Q: The target is pyruvoyl-dependent arginine decarboxylase from Methanobacteriaceae, and the site is mainly a helix and a neighbouring strand.

Target sequence: MKIAIVSGKDEGPTRLNAFDNALTAAGIGDVNLIKVSSMLGKNTQVKDLPKLKPGAMVNCVLSSVTSSKPGDTITAVVAVAIGEKLGCVVETTGTNKDPQDLIGEANFMVNYMMEKREVEIKDIIIESASTTVENIASVVASVVYLNDEIIEG

Starting 65-residue minibinder: QERMRQAYGQNFTKEQLERMIKVAKKMLKKFLKRAKKGNDKNLRKMIKFAYRYIKFLEEQYEEKQ

Predicted complex (target, then binder):
């Protein structure tokens, strides 16, 4: 299985616009996101995000948080554990929480999932975005499931 | 925008490991408090996992000295 792991953050004039701008900063703003739960196939490979076809139907795990309170700190995290037989993804978010605490929680959670499935971890990747809200801001972190049908060119 | 990566054979930094150990110990403390109220099979399994996970991280931390 092939995935890309991305994050983004931005401000916007409305909550919807901030979210859209954050997705655009992550390279996934021009597609339709279909949220899936948490599972990766065997021997998953992490690729750089290619250019996606506008309007493509794209499966993803999505962590996001938006705030309209100036001074809030917001963080979105995904943690990815890769094994031979399968892999797992977890997401955590927080407002006014230390990003390092959220990252540690995500790592704990994804390790637990792999141990419960009795799958040895070959690799762990943790992606996060964090910001302090100026007016209205959003942060996103995502695992994007890649296939040839969604890739442009 | 930040990416942190660990692969088996490539470990988190000493600072990252220290923070993960602190977070895991805080989670374990919460599990132990719950256990005083009713220690079912699933809670016991989570506590055992938390001890093994913390030990694993502490061993990685010590190896970076």
């Amino acid at each position: 299985m092939k995935i890309a792991i991305v994050s983004g953050k931005d401000e916007g004039p409305t909550r919807l616009n901030a979210f859209d701008n954050a997705l655009t900063a992550a390279g996934i703003g021009d597609v339709n996101l279909i949220k899936v739960s948490s599972m990766l196939g065997k021997n998953t490979q992490v690729k750089d995000l290619p250019k996606l076809k506008p309007g493509a139907m794209v499966n993803c795990v999505l962590s996001s948080v938006t705030s309209s309170k100036p001074g809030d700190t917001i963080t979105a995290v995904v943690a990815v554990a890769i094994g031979e037989k399968l892999g797992c993804v977890v997401e955590t978010t927080g407002t006014n929480k230390d990003p390092q605490d959220l990252i540690g929680e995500a790592n704990f959670m994804v390790n637990y999932m792999m141990e419960k499935r009795e799958v040895e971890i070959k690799d762990i990747i943790i992606e996060s975005a964090s910001t302090t809200v100026e007016n209205i801001a959003s942060v996103v972190a995502s695992v994007v499931y890649l296939n040839d049908e969604i890739i442009e060119g | 925008q930040e990416r942190m990566r660990q692969a088996y054979g490539q470990n988190f930094t000493k600072e990252q490991l220290e923070r993960m150990i602190k977070v895991a110990k805080k989670m374990l403390k919460k599990f132990l408090k719950r256990a005083k109220k009713g220690n079912d099979k699933n809670l016991r399994k989570m506590i055992k996992f938390a001890y093994r996970y913390i030990k694993f991280l502490e061993e990685q931390y010590e190896e970076k000295q």

How are substitutions judged?

A: Every structure and binding verdict is computed, not measured. Each trial modifies the incumbent, the best design so far, and is compared with it. Residues numbered up to 65 are the binder's unless marked otherwise; higher ones are the target's.

Q: Can M to F at position 20 be regarded as beneficial?

A: Yes, the predicted gain is large, making this the incumbent. In helix 2, M20 rests against N107, while F20 also reaches I103 and G104. The ring probably covers surface that glycine leaves open. The binder also shifts, its N-terminus trading hydrogen bonds with target I5, S7 and S128 for ones with E120 and I121.

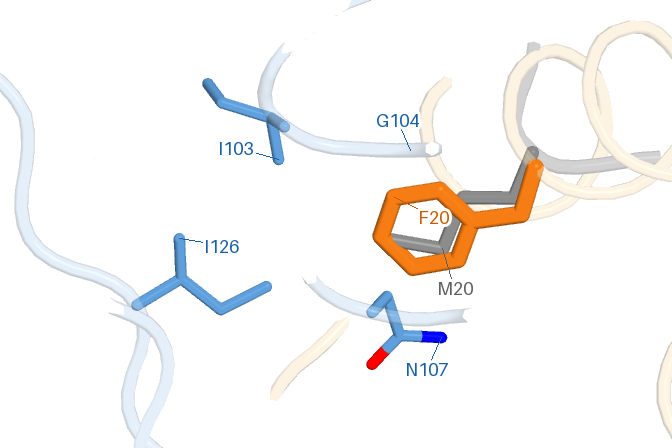
M to F at position 20, old side chain gray and new orange, with target I103, G104, N107 and I126 in blue. These views use one predicted model apiece and draw its polar contacts as dashes; the text follows the consensus of the predictions, so the two can differ.

Q: Is R to I at position 19 likely to be harmful?

A: Yes, it is predicted to be very harmful. Both side chains touch Q100, but isoleucine cannot form arginine's salt bridges with D98 and D101. The binder shifts, plausibly for want of that charged anchor.

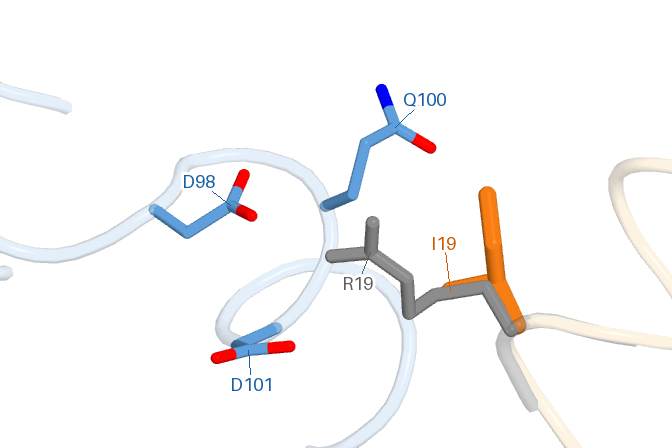
R to I at position 19, with target D98, Q100 and D101.

Q: What's the verdict on M to I at position 4?

A: Unfavorable: much weaker predicted binding. In helix 1, M4 has a backbone hydrogen bond with I121. I4 instead bonds with I126 and touches I103, as the N-terminus returns toward its starting arrangement, apparently a poorer one.

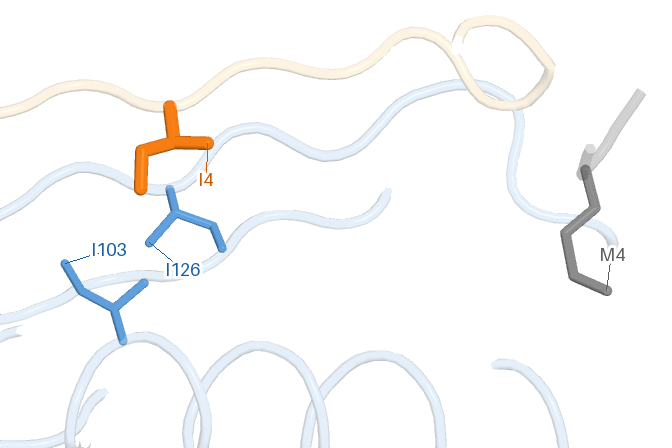
M to I at position 4, with target I103 and I126.

Q: Would Q to S at position 1, M to F at position 27 and Y to F at position 53 disrupt binding?

A: No, they enhance predicted binding, and all are kept. S1 hydrogen-bonds to E120, which Q1 held through its backbone. F27 adds E105 to the existing F108 contact. In helix 3, F53 loses tyrosine's hydrogen bonds to N107 and F108 but still lies against F108 and N111. No single substitution can take the credit.

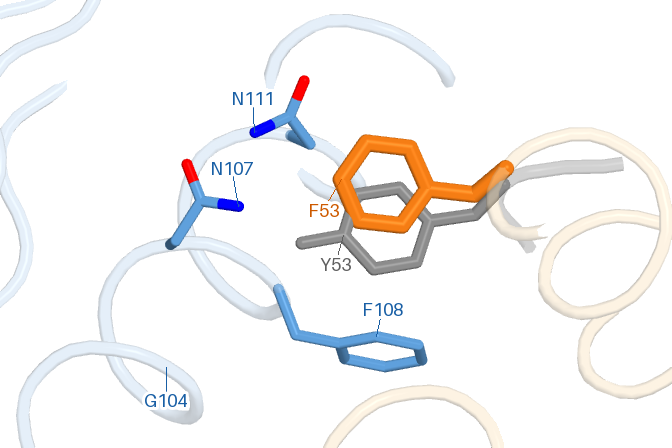
Y to F at position 53, with target G104, N107, F108 and N111.

Q: After M to I at position 4, F to Y at position 12 and K to R at position 26, does binding go down?

A: Yes, predicted binding falls sharply. I4 leaves I121 for I103 and I126. Loop residue 12 exchanges nonpolar contact with I124 and I126 for a hydrogen bond to N107. R26 turns a faint D101 contact into a salt bridge, but any benefit seems outweighed.

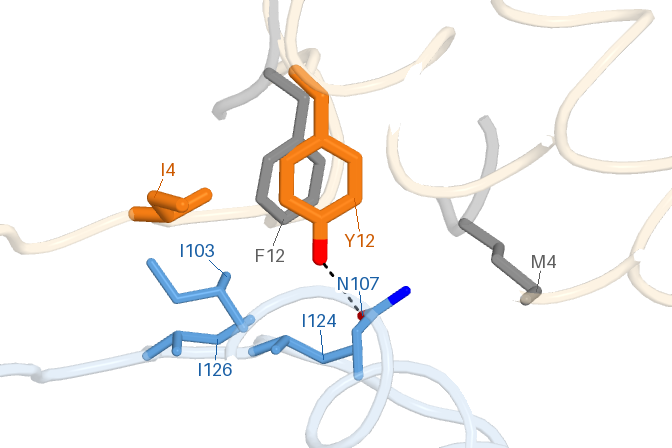
M to I at position 4 and F to Y at position 12, with target I103, N107, I124 and I126.

Q: Can A to P at position 7 be considered beneficial?

A: No, it is modelled as highly detrimental. A7 sits against D123, which P7 only grazes, and S1 loses E120. Proline lacks a backbone NH and may distort helix 1.

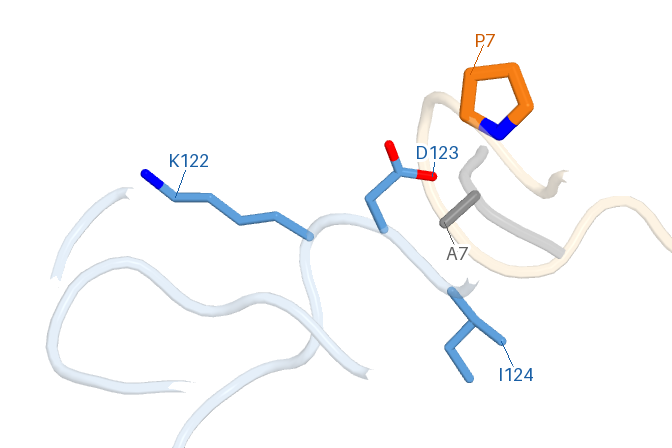
A to P at position 7, with target K122, D123 and I124.

Q: Is F to Y at position 12 alone likely to hurt?

A: Yes, a large loss is predicted. F12 nestles against I124 and I126, whereas Y12 merely brushes them and N107, and the binder moves. The hydroxyl probably suits this hydrophobic patch poorly.

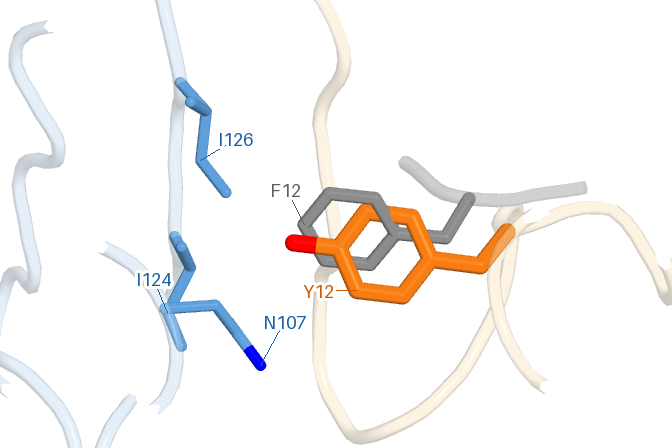
F to Y at position 12, with target N107, I124 and I126.

Q: What's the verdict on Q to D at position 6, F to Y at position 12 and R to K at position 52?

A: Unfavorable: far weaker computed binding. D6 gains a backbone hydrogen bond with I124, where Q6 had no steady partner, and K52 preserves the E115 salt bridge. Y12 leaves the isoleucines for N107 and, given its result alone, is the likeliest cause.

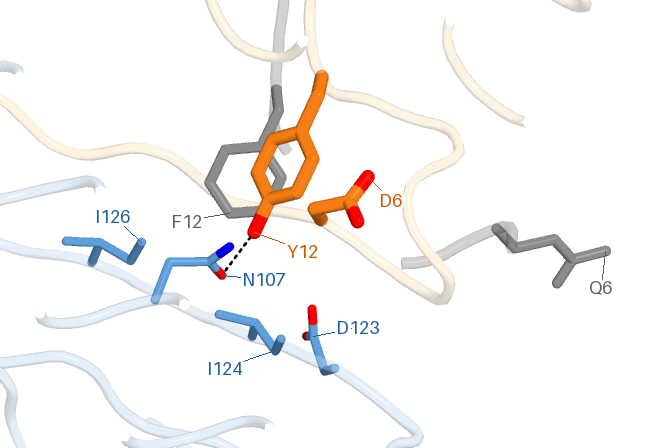
F to Y at position 12 and Q to D at position 6, with target N107, D123, I124 and I126.

Q: Would Q to D at position 6, K to R at position 26 and E to R at position 59 disrupt binding?

A: No, predicted binding improves, giving a new incumbent. K26 hardly reaches D101, while R26 forms a salt bridge with it. Positions 6 and 59 lack steady target contacts before and after. The bridge is a plausible explanation, though no trial isolates it.

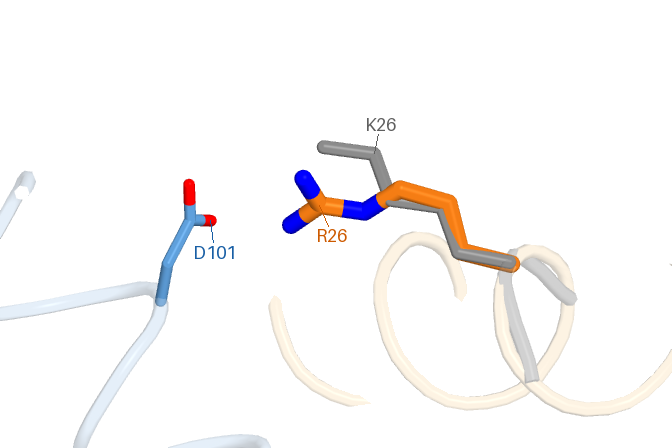
K to R at position 26, with target D101.

Q: After Y to F at position 8, R to Y at position 26 and F to Y at position 27, does binding drop?

A: Yes, steeply in the prediction. Y8 hydrogen-bonds to N107 and N111 and touches I124; lacking the hydroxyl, F8 just skims I121. Y26 loses the D101 bridge, while Y27 retains E105 and F108. Either loss of polar bonding could matter.

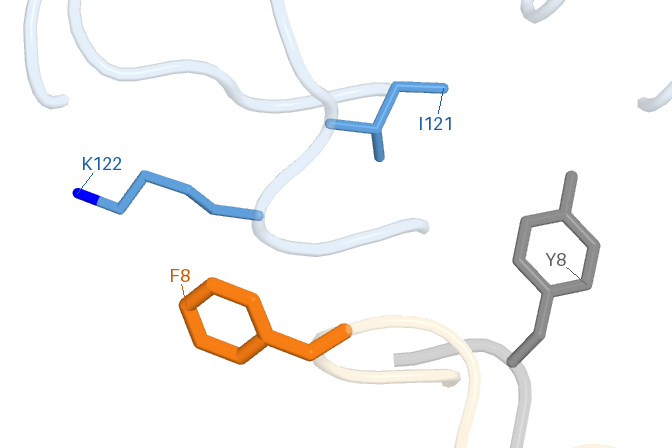
Y to F at position 8, with target I121 and K122.

Q: Can E to T at position 2, F to L at position 12 and Q to R at position 16 be regarded as beneficial?

A: No, they are predicted to be strongly detrimental. Residue 2 drifts from light contact with E120 to light contact with target residues 126 to 128. R16 gains a hydrogen bond to Q100, which Q16 only brushed. L12 loses both I124 and I126, hinting that hydrophobicity alone is insufficient there.

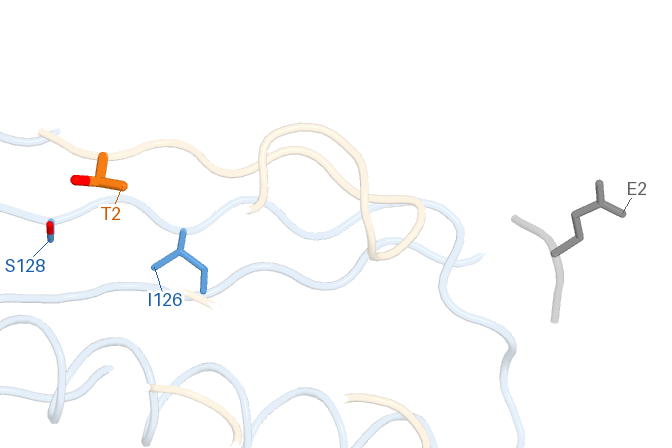
E to T at position 2, with target I126 and S128.

Q: Is F to Y at position 12 likely to harm this incumbent?

A: Yes, predicted binding is again far weaker. Contact with I124 and I126 fades, and the N-terminus leaves E120 for target I5, S7 and S128.

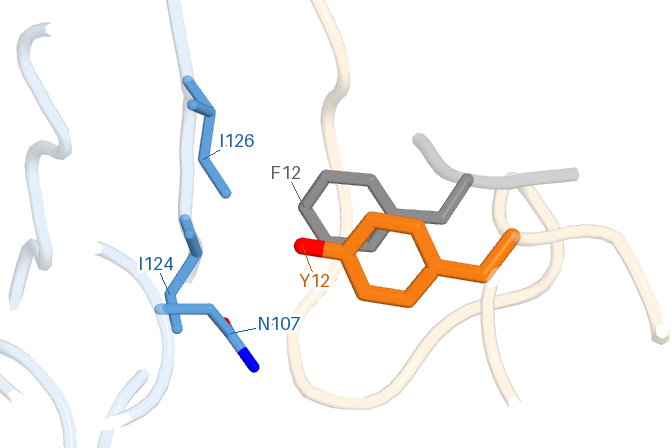
F to Y at position 12, with target N107, I124 and I126.

Q: What's the verdict on F to Y at positions 20, 27 and 49 together?

A: Unfavorable: much weaker modelled binding. Y20 keeps I103 and G104 but loses N107, hydrogen-bonding to Q100 instead. Y27 keeps its neighbours. Y49 stays against F108, N111, Y112 and E115, adding hydrogen bonds to the target backbone. The binder shifts, and the new bonds may not repay the cost of burying hydroxyls.

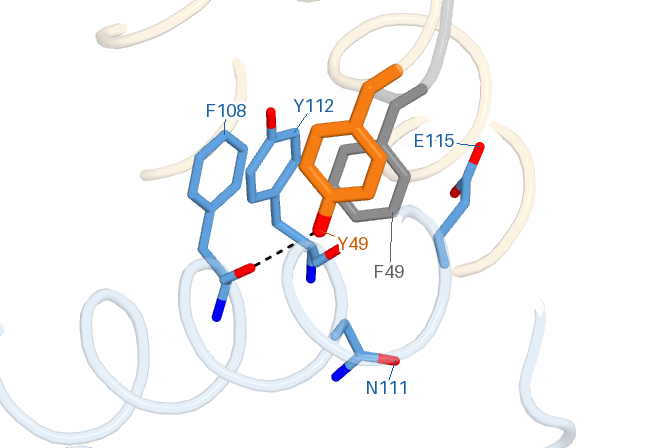
F to Y at position 49, with target F108, N111, Y112 and E115.

Q: Would A to P at position 7, Y to G at position 8 and R to I at position 19 disrupt binding?

A: Yes, severe disruption is predicted. P7 loosens the D123 contact, G8 replaces tyrosine's interactions with a backbone bond to K122, and I19 forfeits the D98 and D101 bridges. P7 and I19 each fare badly alone, so glycine's share is unclear.

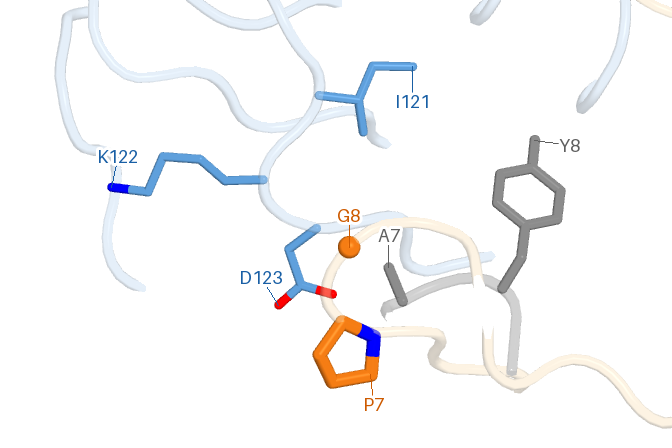
Y to G at position 8 and A to P at position 7, with target I121, K122 and D123.

Q: After M to I at position 4 in this incumbent, does binding go down?

A: Yes, the computed drop is large. M4 touches I121 and bonds with its backbone; I4 moves to I103, and S1 loses E120. Isoleucine's branching near the backbone may disfavor the incumbent's arrangement.

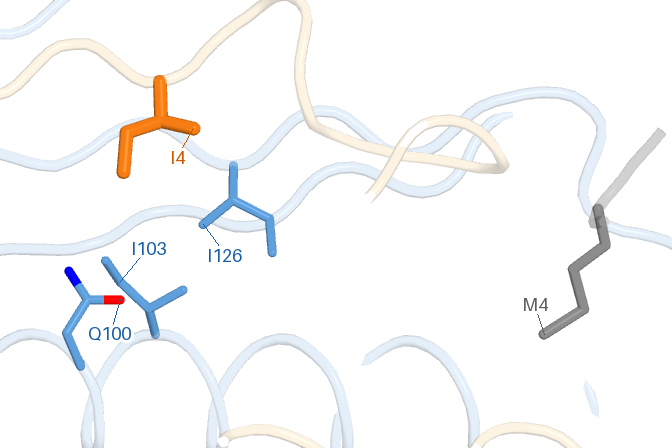
M to I at position 4, with target Q100, I103 and I126.

Q: Can F to N at position 20, A to G at position 24 and F to Y at position 49 be considered beneficial?

A: No, the prediction is far worse. In the incumbent, F20 covers I103, G104 and N107, while A24 and F49 both meet F108. The variant cannot be placed reliably on the target, so lost hydrophobic packing is only a guess.

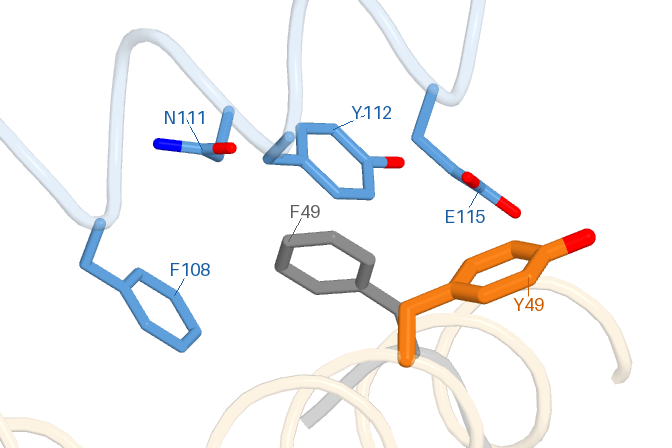
F to Y at position 49, overlaid on the incumbent's pose, with target F108, N111, Y112 and E115.

Q: Which design is best overall?

A: The one carrying S1, D6, F20, R26, F27, F53 and R59. It is predicted to bind far better than the start, with a confidently modelled interface.

Its sequence: SERMRDAYGQNFTKEQLERFIKVAKRFLKKFLKRAKKGNDKNLRKMIKFAYRFIKFLERQYEEKQ

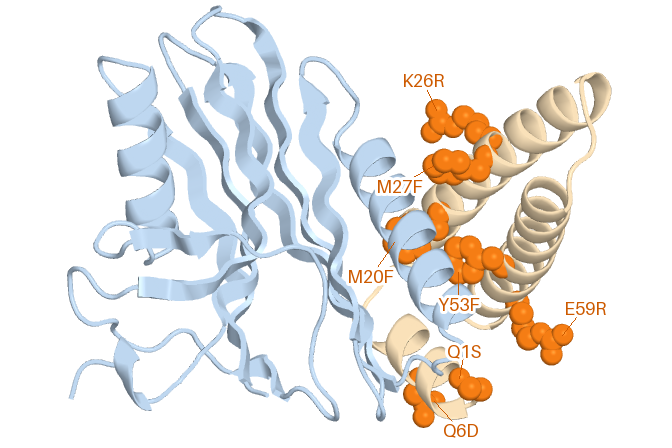
The final complex, target pale blue and binder pale orange, with substituted side chains as orange spheres.

Q: What does this target want from a binder?

A: The predictions favor nonpolar rings along the target helix: F20 over I103, G104 and N107, and, with less direct evidence, F27, F49 and F53 around F108. They favor positive charges at its acidic ends, with R19 facing D98 and D101, R26 facing D101 and R52 facing E115. Near the strand, they favor M4 at I121, a small A7 at D123 and F12 on I124 and I126, with Y8 bonding across to N107 and N111.

They disfavor isoleucine at binder positions 4 and 19, proline at 7 and tyrosine at 12. Extra hydrogen bonds are no assurance of better predicted binding, particularly when hydrophobic contact is lost or the binder's N-terminus leaves E120 and I121.